Edits to a minibinder against a y4mF family transcriptional regulator

The target was a y4mF family transcriptional regulator from Nocardia farcinica, possibly a single domain of it.

Target sequence: MTEWQHVGELTRQVAAELRVQRAALDWTQQDLAQRVGIPHDALARIEACGSSIDLDLLTRFAAVFALDPPDFLAAAIRNSEQRLRDGNLYLPDGSLDPVQVSVAPPSKEHLAMLRATREERKRQRGE

Starting binder sequence: SGAALEPHREPLAGMNLNEQAEFLMYRIMLTRLDGSLTEEEREEAVEEFMEAAADVIRAFIRSQ

Structure prediction before any mutation:
């Protein structure tokens, strides 16, 4: 299979926000790519969650949208909450969307903490 | 072991700033899915993680 990358939650929430912000400005994906100074196909991969966003790229996107970087991230977080409430994390049949659940490989410490949190939540739901 | 540990800061030790941002975003997602929390508890926890993430971004900007 040609799964290229698994991205983390930073990338997923920010990538979704890129679509929101550029749509609000009536910009195409090409328009945003040109303004931020990356190839169009690189932005397409980011928005499809096929490539990761790091903090450097996050700050460059914020600048293009004329947002302070913490405010840009806050907007991504709030908008992702709305998408979660609208069921964007789950398919209509109630199963999880594998693309939405994919997480970039974390450090060993980070992975251990993520696993512990998931197991605690599962236990609290009685699974 | 059952002690009320420092909830959101301890796991960040040893992470670089990108890893910290990824972890905090993941914690926000997990908090939103946590059916054992009230709406008020969820909002408070998300706000704390958002503030921590903002601090990570500010630290990154200062490091440039």
């Amino acid at each position: 299979m040609t799964e290229w990358q698994h991205v983390g939650e930073l990338t997923r929430q920010v990538a979704a926000e890129l679509r929101v912000q550029r749509a609000a400005l009536d910009w195409t994906q090409q328009d945003l790519a040109q303004r931020v100074g990356i190839p169009h196909d690189a932005l397409a991969r980011i928005e499809a969650c096929g490539s990761s966003i790091d903090l450097d790229l996050l700050t460059r996107f914020a600048a293009v949208f004329a947002l302070d970087p913490p405010d840009f991230l806050a907007a991504a977080i709030r908008n992702s909450e709305q998408r979660l409430r609208d069921g964007n994390l789950y398919l209509p049949d109630g199963s999880l969307d594998p693309v939405q659940v994919s997480v970039a490989p974390p450090s060993k410490e980070h992975l251990a903490m993520l696993r512990a949190t998931r197991e605690e939540r599962k236990r609290q739901r009685g699974e | 072991s059952g002690a009320a540990l420092e909830p959101h800061r301890e796991p960040l030790a040893g992470m670089n700033l990108n890893e910290q941002a990824e972890f905090l975003m993941y914690r926000i997602m997990l908090t939103r899915l946590d059916g054992s929390l009230t709406e008020e508890e969820r909002e408070e926890a998300v706000e704390e993680f958002m503030e921590a993430a903002a601090d990570v971004i500010r630290a990154f900007i200062r490091s440039q």

All structures and binding effects described here were computed rather than measured, and remain predictions however plausible they seem.

Trial 1. The edits M29I, R42E and F60L were together computed to be strongly unfavorable relative to the starting design. In that design, M29 in binder helix 1 lay against target E9. In helix 2, F60 rested on target L55, D56 and T59, and R42 sat near the like charge of target R85. The variant could not be placed reliably on the target, so its contacts were unknown. Reversing the charge at 42 should have eased a repulsion, but any benefit may have been outweighed by a branched side chain at 29 or a smaller one at 60.

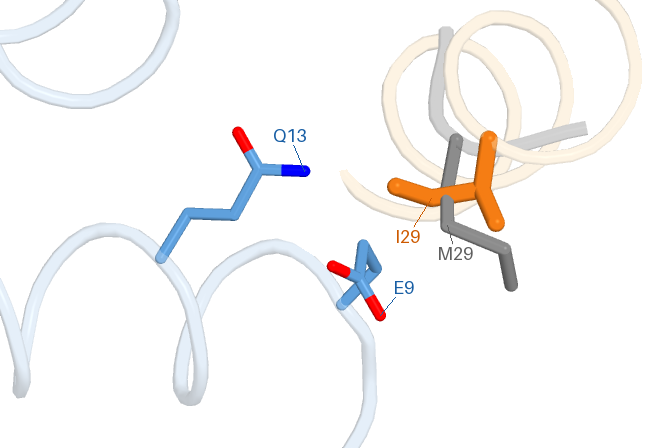
M29I near target E9 and Q13, with the variant laid onto the earlier pose; in the close-ups the old side chain is gray, the new one orange and target residues blue. The close-ups each come from a single predicted structure, whose polar contacts are dashed; some don't hold up in repeat predictions, and the text doesn't count them.

Trial 2. F23Q, Y26W and R32D, all in helix 1, were computed to be highly unfavorable as a set. Binder F23 had touched target M113, and Y26 had grazed target E9. R32 had formed hydrogen bonds to target S80 and the I77 backbone, packed against E81 and L84, and made a salt bridge with E81. No dependable pose emerged for the variant. A short aspartate would probably lose that reach and face E81 with a like charge, though the other edits may have shared the blame.

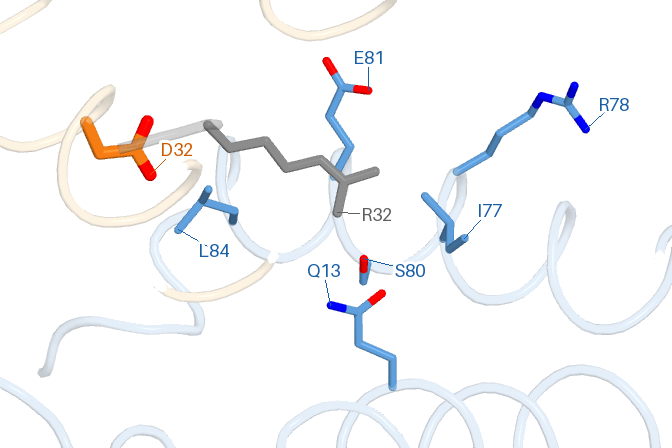
R32D laid onto the earlier pose, with target Q13, I77, R78, S80, E81 and L84.

Trial 3. On its own, E22V was computed to be very unfavorable. E22, in binder helix 1, had nestled against target G8 and L10 and hydrogen-bonded to the backbone of E9 and L10. V22 only brushed target W4. The binder shifted, bringing its F23 and Y26 onto W4 and its I57 onto target L58, while M25 left target E9. Backbone NH groups at the start of a helix lack partners within it, and a carboxylate suits them well. Valine cannot accept those hydrogen bonds, which likely explained the loss.

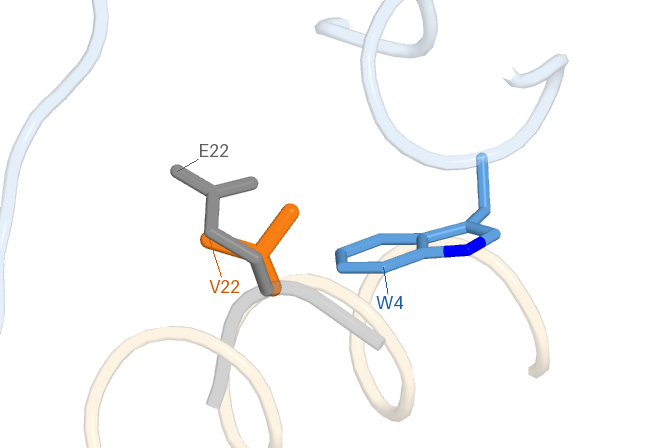
E22V beside target W4, with the old binder laid onto the new pose.

Trial 4. D34G, in the loop between the binder's helices, was also computed to be strongly unfavorable. D34 had no persistent contact with the target, and the variant gave no trustworthy pose, so contacts did not explain the result. A second glycine beside binder G35 may have loosened the turn that held the helices together.

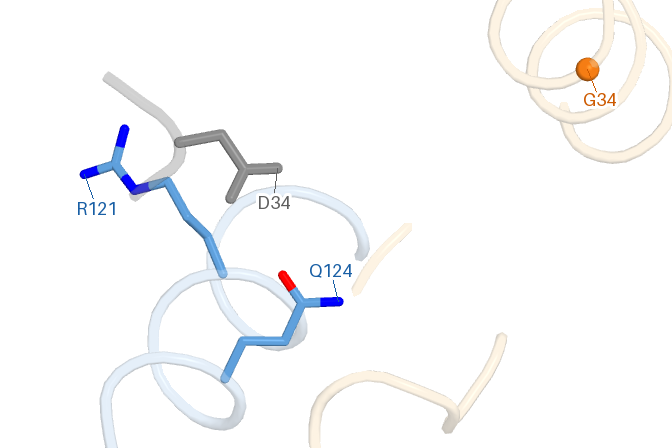
D34G laid onto the earlier pose, with target R121 and Q124.

Trial 5. F60W was computed to be favorable, and the variant replaced the starting design as the best design so far. Near the end of binder helix 2, W60 covered the same target residues as F60 had: L55, D56 and T59. The broad indole ring, with its polar NH, may have suited this partly greasy, partly polar patch better. The pose also moved, and binder Y26 gained packing against target V103, A104 and P105, so the benefit was not necessarily local.

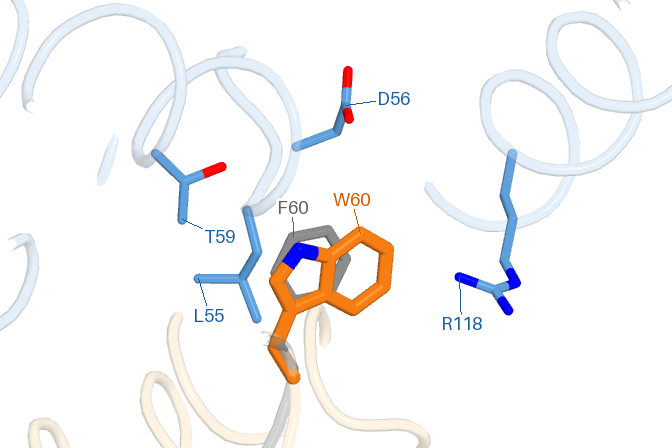
F60W with target L55, D56, T59 and R118, the old binder laid onto the new pose.

Trial 6. Made on the F60W design, Q64E was computed to be unfavorable. Neither side chain at the binder's last position engaged the target consistently. In the altered pose, binder R32 made a salt bridge with target E81, but R32 and L33 both came away from target L96, losing packing and a backbone hydrogen bond. How the terminal edit caused this was unclear, although extra negative charge might have been unwelcome near target D56.

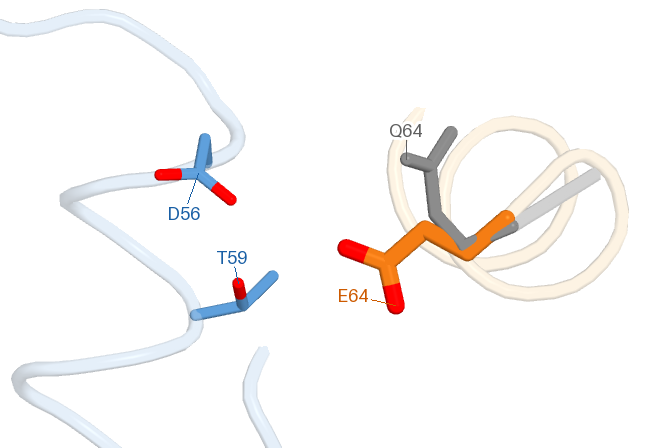
Q64E with target D56 and T59, the old binder laid onto the new pose.

Trial 7. The edit E19Q in helix 1 was computed to be unfavorable against the best design so far. In the F60W design, binder E19 lay against target L111 and R115 and formed a salt bridge with R115. Q19, similar in size but neutral, held neither contact. With the accompanying shift, binder Y26 left target V103, A104 and P105, while M29 reached target P98 and E47 paired with target R78. The charge at 19 probably helped hold the target's C-terminal region in that pose.

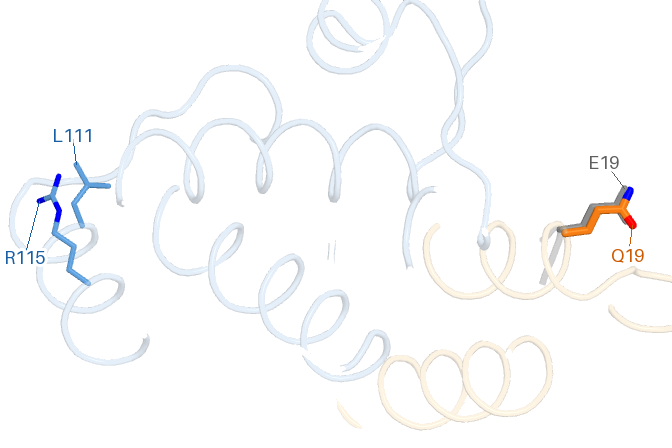
E19Q with target L111 and R115.

Trial 8. For E22N, the effect was computed to be markedly unfavorable. In the best design so far, binder E22 packed against target G8, L10 and H110, and hydrogen-bonded to H110 and the E9 backbone. N22 touched only L10, with a hydrogen bond to its backbone. The binder moved, its M29 gaining target P98 and its Y26 losing target V103 through P105. Since a polar replacement fared poorly just as valine had, the site seemed to need glutamate's length, its charge or both.

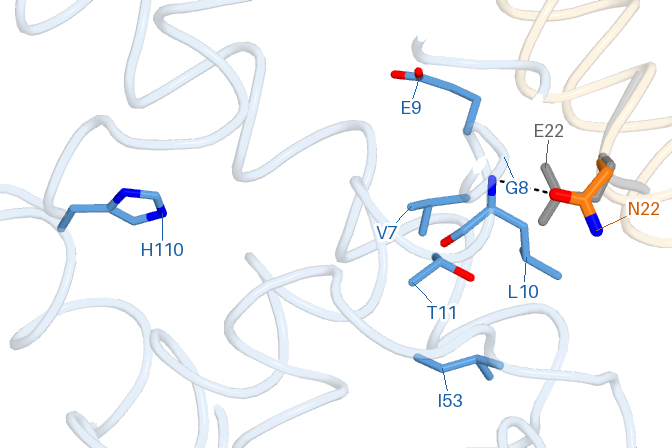
E22N among target G8, E9, L10, T11 and H110.

Trial 9. G35Q, in the binder's connecting loop, was computed to be unfavorable. G35 had lightly touched target D93 and S95, whereas Q35 found no lasting partner. As the pose changed, binder R27 met target H110, and R32 packed against target I77 and paired with E81, but Y26 lost target A104, P105 and P106. Glycine adopts backbone angles that are costly for other residues, so the turn may have depended on it. The F60W design stayed in place.

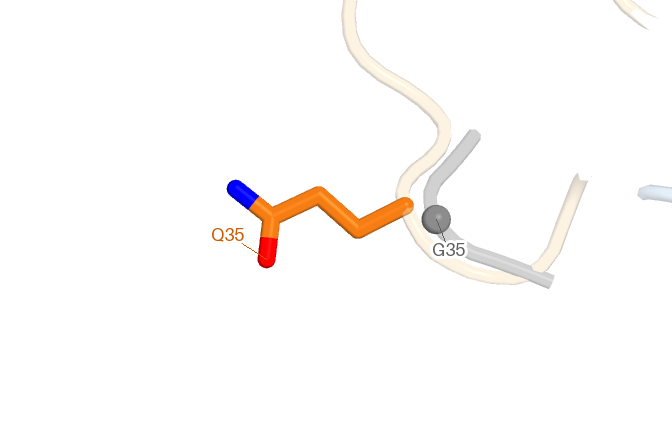
G35Q, with the old binder laid onto the new pose and no target residue near enough to draw.

Trial 10. A21L, R32W and E51Q were jointly computed to be favorable, and all were carried forward with F60W as the best design so far. In binder helix 1, A21 had reached only target L55, while L21 reached both L10 and L55. R32 had hydrogen-bonded to target I77, S80 and L96 and packed against E81 and L96. W32 instead spread across target Q13, I77, S80, E81 and L84, with a hydrogen bond to E81. Position 51, in helix 2, had no regular contact before or after. In the new pose, binder L33 gained target L84, and E43 paired with target R78 while approaching the like-charged E81. Binder Y26 lost target A104 through P106. Fuller hydrophobic packing at 21 and 32 was a plausible source of the gain, but no edit was tested alone.

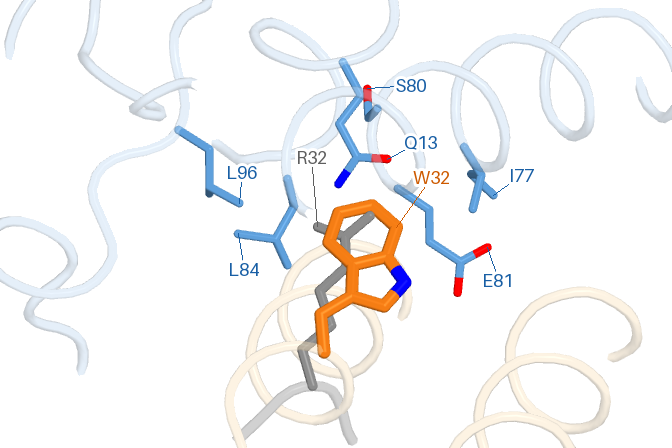
R32W with target Q13, I77, S80, E81, L84 and L96, the old binder laid onto the new pose.

Trial 11. Added to the trial 10 design, L17I, I28V and L30F in helix 1 were computed to be strongly unfavorable. Binder position 17 still only skimmed target L55, V28 kept the contact with target I77, and F30 reached target P106 where L30 had no partner. The binder shifted so that Y26 met target E9 and M29 met target Q13 and S80. However, binder N18 lost its packing and backbone hydrogen bond with target L55, and M25 lost target L73. These central contacts were probably worth more than the new ones, though the responsible edit could not be identified.

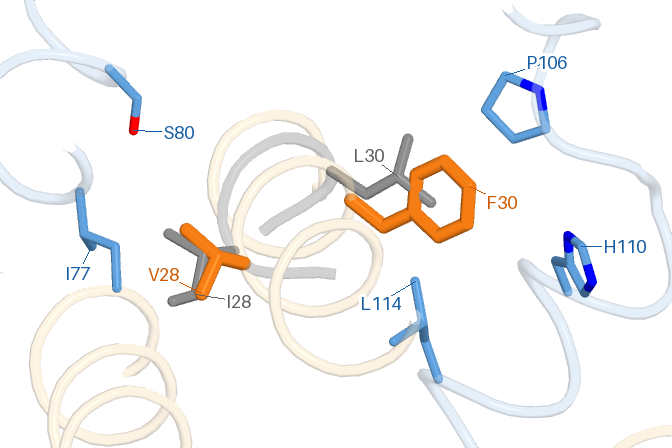
L30F and I28V with target I77, S80, P106, H110 and L114, the old binder laid onto the new pose.

Trial 12. P11K was computed to be about neutral and was not kept. In the best design so far, this binder loop position had no sustained contact with the target, and lysine added none. A shift brought binder L33 against target L114 without evident benefit. The position appeared to lie outside the working interface.

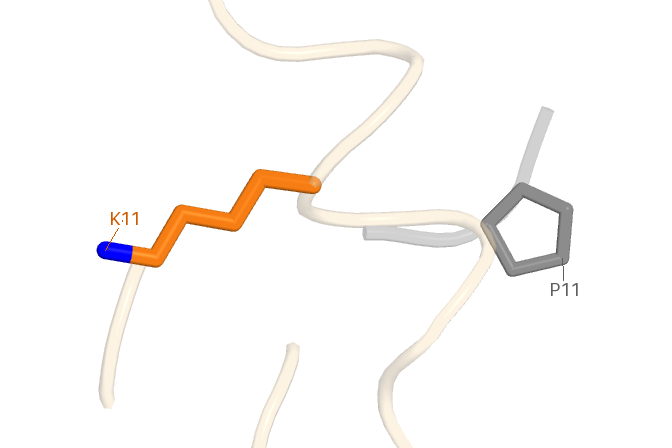
P11K, with the old binder laid onto the new pose and no target residue within drawing range.

Trial 13. The combination of E22L, F23H and D55W was computed to be very unfavorable. Binder L22 retained none of glutamate's packing on target G8 and L10 or its hydrogen bonds to the E9 and L10 backbone. Binder positions 23, in helix 1, and 55, in helix 2, lacked stable contacts both before and after. The pose changed, with binder L33 trading target L84 for L96 and I57 gaining target L55. Given the earlier single edits at 22, losing the carboxylate was the likeliest cause.

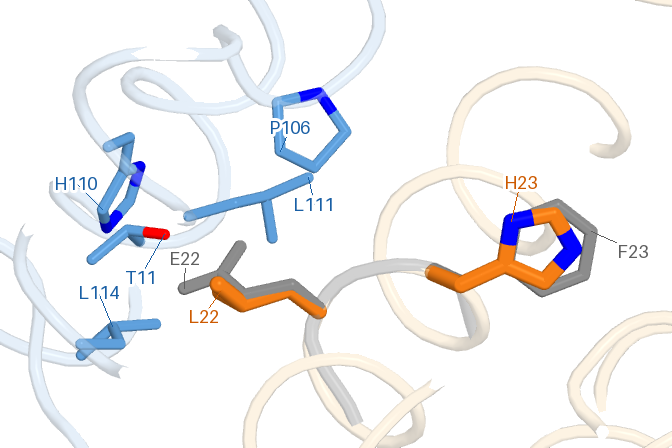
E22L and F23H with target T11, P106, H110, L111 and L114, the old binder laid onto the new pose.

Trial 14. Together, L21P, F23A and Y26A were computed to be highly unfavorable. Binder L21 had sat against target L10 and L55, F23 had been free of the target, and Y26 had only grazed target E9. The variant's position on the target was uncertain. Proline lacks the backbone NH needed within a helix and may have distorted helix 1 right beside E22. Removing two aromatic side chains could have contributed too.

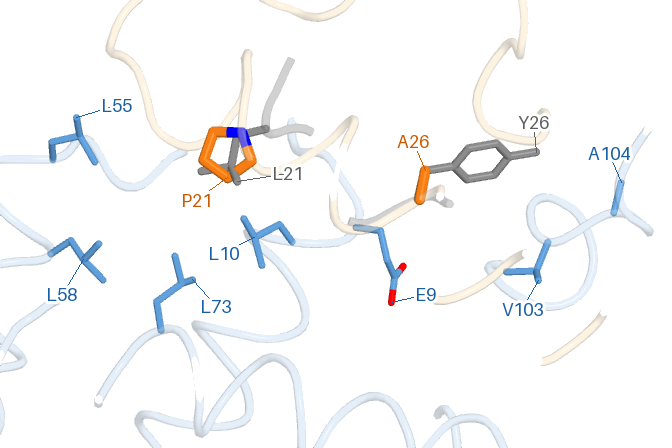
L21P and Y26A with target E9, L10, L55, L58, L73, V103 and A104.

Trial 15. Q51L was computed to be neither favorable nor unfavorable to any clear degree, so Q51 was retained. Glutamine at this helix 2 position had no regular partner, while leucine lay against target R118 in a shifted pose. That contact, probably peripheral and exposed, seemed to add little.

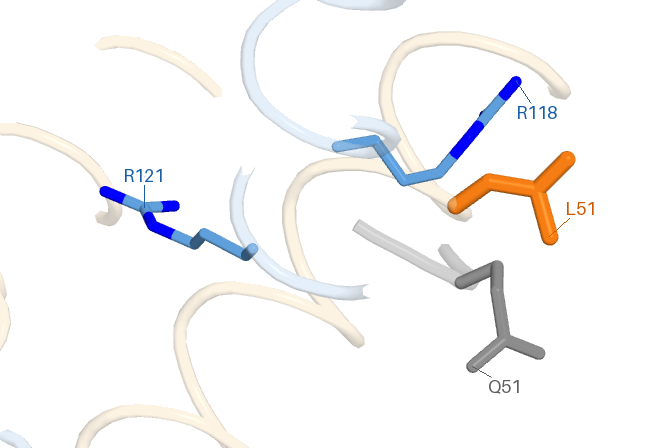
Q51L beside target R118 and R121.

Trial 16. With R27E, L37Y and W60Y, the net effect was computed to be roughly neutral, and the best design so far stood. Binder R27 in helix 1 and L37 in the loop had not engaged the target. E27 now touched target L114, and Y37 brushed target R118 and R121. Y60 covered target L55, D56 and T59 just as W60 had, and a shift put binder Y26 against target G8, E9 and P106. Tyrosine, another aromatic with a polar group, appeared acceptable at 60, although opposing effects could have cancelled.

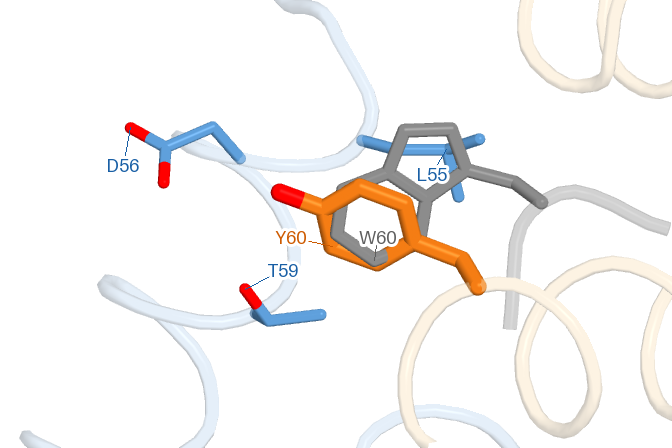
W60Y against target L55, D56 and T59.

Trial 17. E6N, L21D and E48Q were computed to be strongly unfavorable in combination, with no reliable pose. Neither binder E6, in the opening loop, nor E48, in helix 2, had held a target contact. Suspicion therefore fell on L21D, which would put a charge against the hydrophobic target residues L10 and L55, where alanine and leucine had both been accommodated.

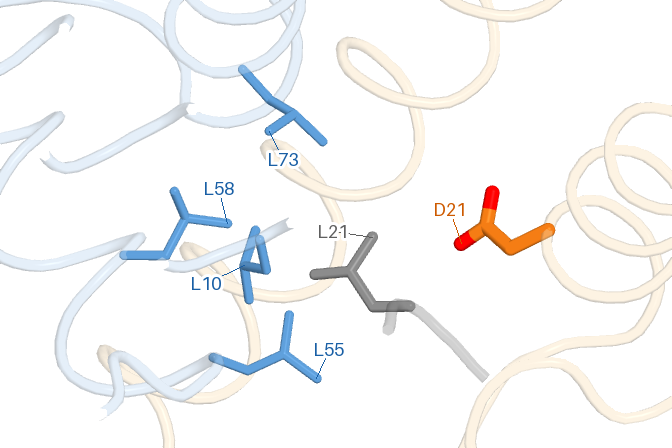
L21D laid onto the earlier pose, with target L10, L55, L58 and L73.

Trial 18. The single edit V56A in helix 2 was computed to be sharply unfavorable. Binder V56 had made only glancing contact with target L55, and A56 made none. In the resulting pose, binder L17 gained target L55 and E22 hydrogen-bonded to target T11. Meanwhile binder W32 lost its hydrogen bond to target E81, I57 left target L58, and W60 left target T59. So large an effect from so slight a contact suggested that valine supported the binder's own packing and positioned its neighbors.

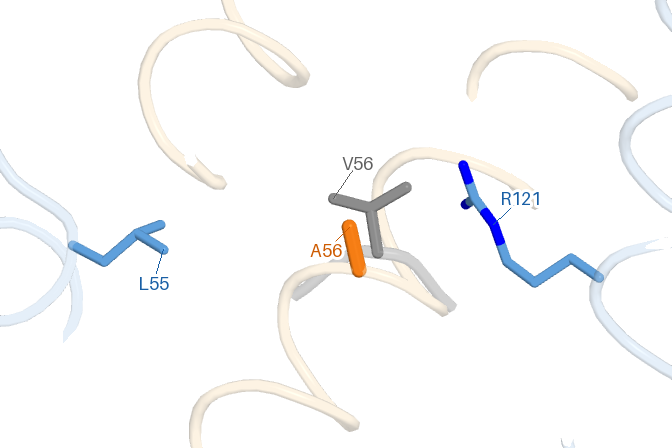
V56A with target L55 and R121.

Trial 19. R9N, A13V and D55E were computed to be essentially neutral and were not adopted. Binder positions 9 and 13, in the opening loop, and 55, in helix 2, stayed clear of steady target contact with either set of residues. The pose moved and binder R58 left target P70 at no apparent net cost, suggesting that this contact was secondary.

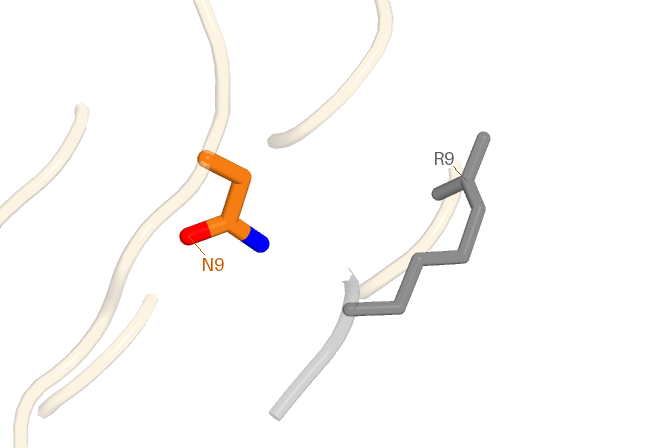
R9N, with the old binder laid onto the new pose and no target residue close enough to show.

The best design overall came from trial 10 and carried A21L, R32W, E51Q and F60W. It was computed to be far more favorable than the start, with a confidently predicted interface.

Final binder sequence: SGAALEPHREPLAGMNLNEQLEFLMYRIMLTWLDGSLTEEEREEAVEEFMQAAADVIRAWIRSQ

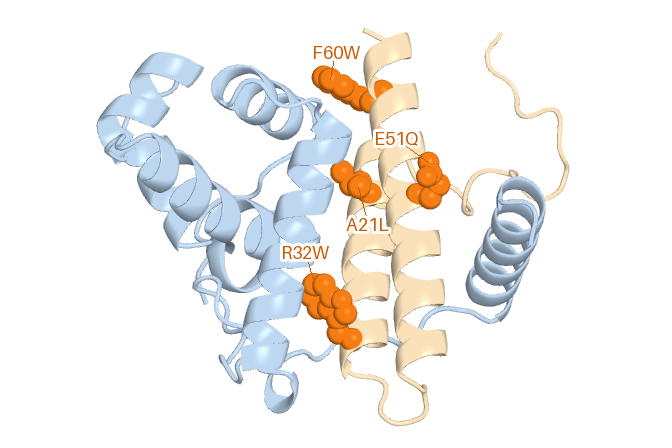
The whole final complex, with the target pale blue, the binder pale orange and side chains that differ from the start as orange spheres.

For this target, the predictions favored two helices covering a hydrophobic surface, with polar anchors at its edges. The best-supported anchor was glutamate at binder 22, bonded to the backbone of target E9 and L10; every variant replacing it fared much worse. Binder N18 made another backbone hydrogen bond, to target L55. The hydrophobic center used binder L21 against target L10 and L55, M25 and I28 against target I77, M50 against target A74 and I77, and I57 and I61 against target P69. Several of these positions were never varied, so their roles rested on the modelled contacts.

Large aromatics were favored at the two ends: tryptophan, or possibly tyrosine, at binder 60 over target L55, D56 and T59, and tryptophan at 32 over target I77, S80, E81 and L84, though W32 arrived with other edits. Binder E39, E43 and E47 supplied acidic partners for target R85 and R78. Contacts with the target's C-terminal region came and went between poses and were a less dependable guide.

The predictions argued against proline or aspartate at binder 21 and aspartate at 32, all seen only in combinations, and against E19Q and Q64E in the F60W design. They also favored keeping binder D34, G35 and V56, which scarcely touched the target but may have maintained the shape that presented the interface.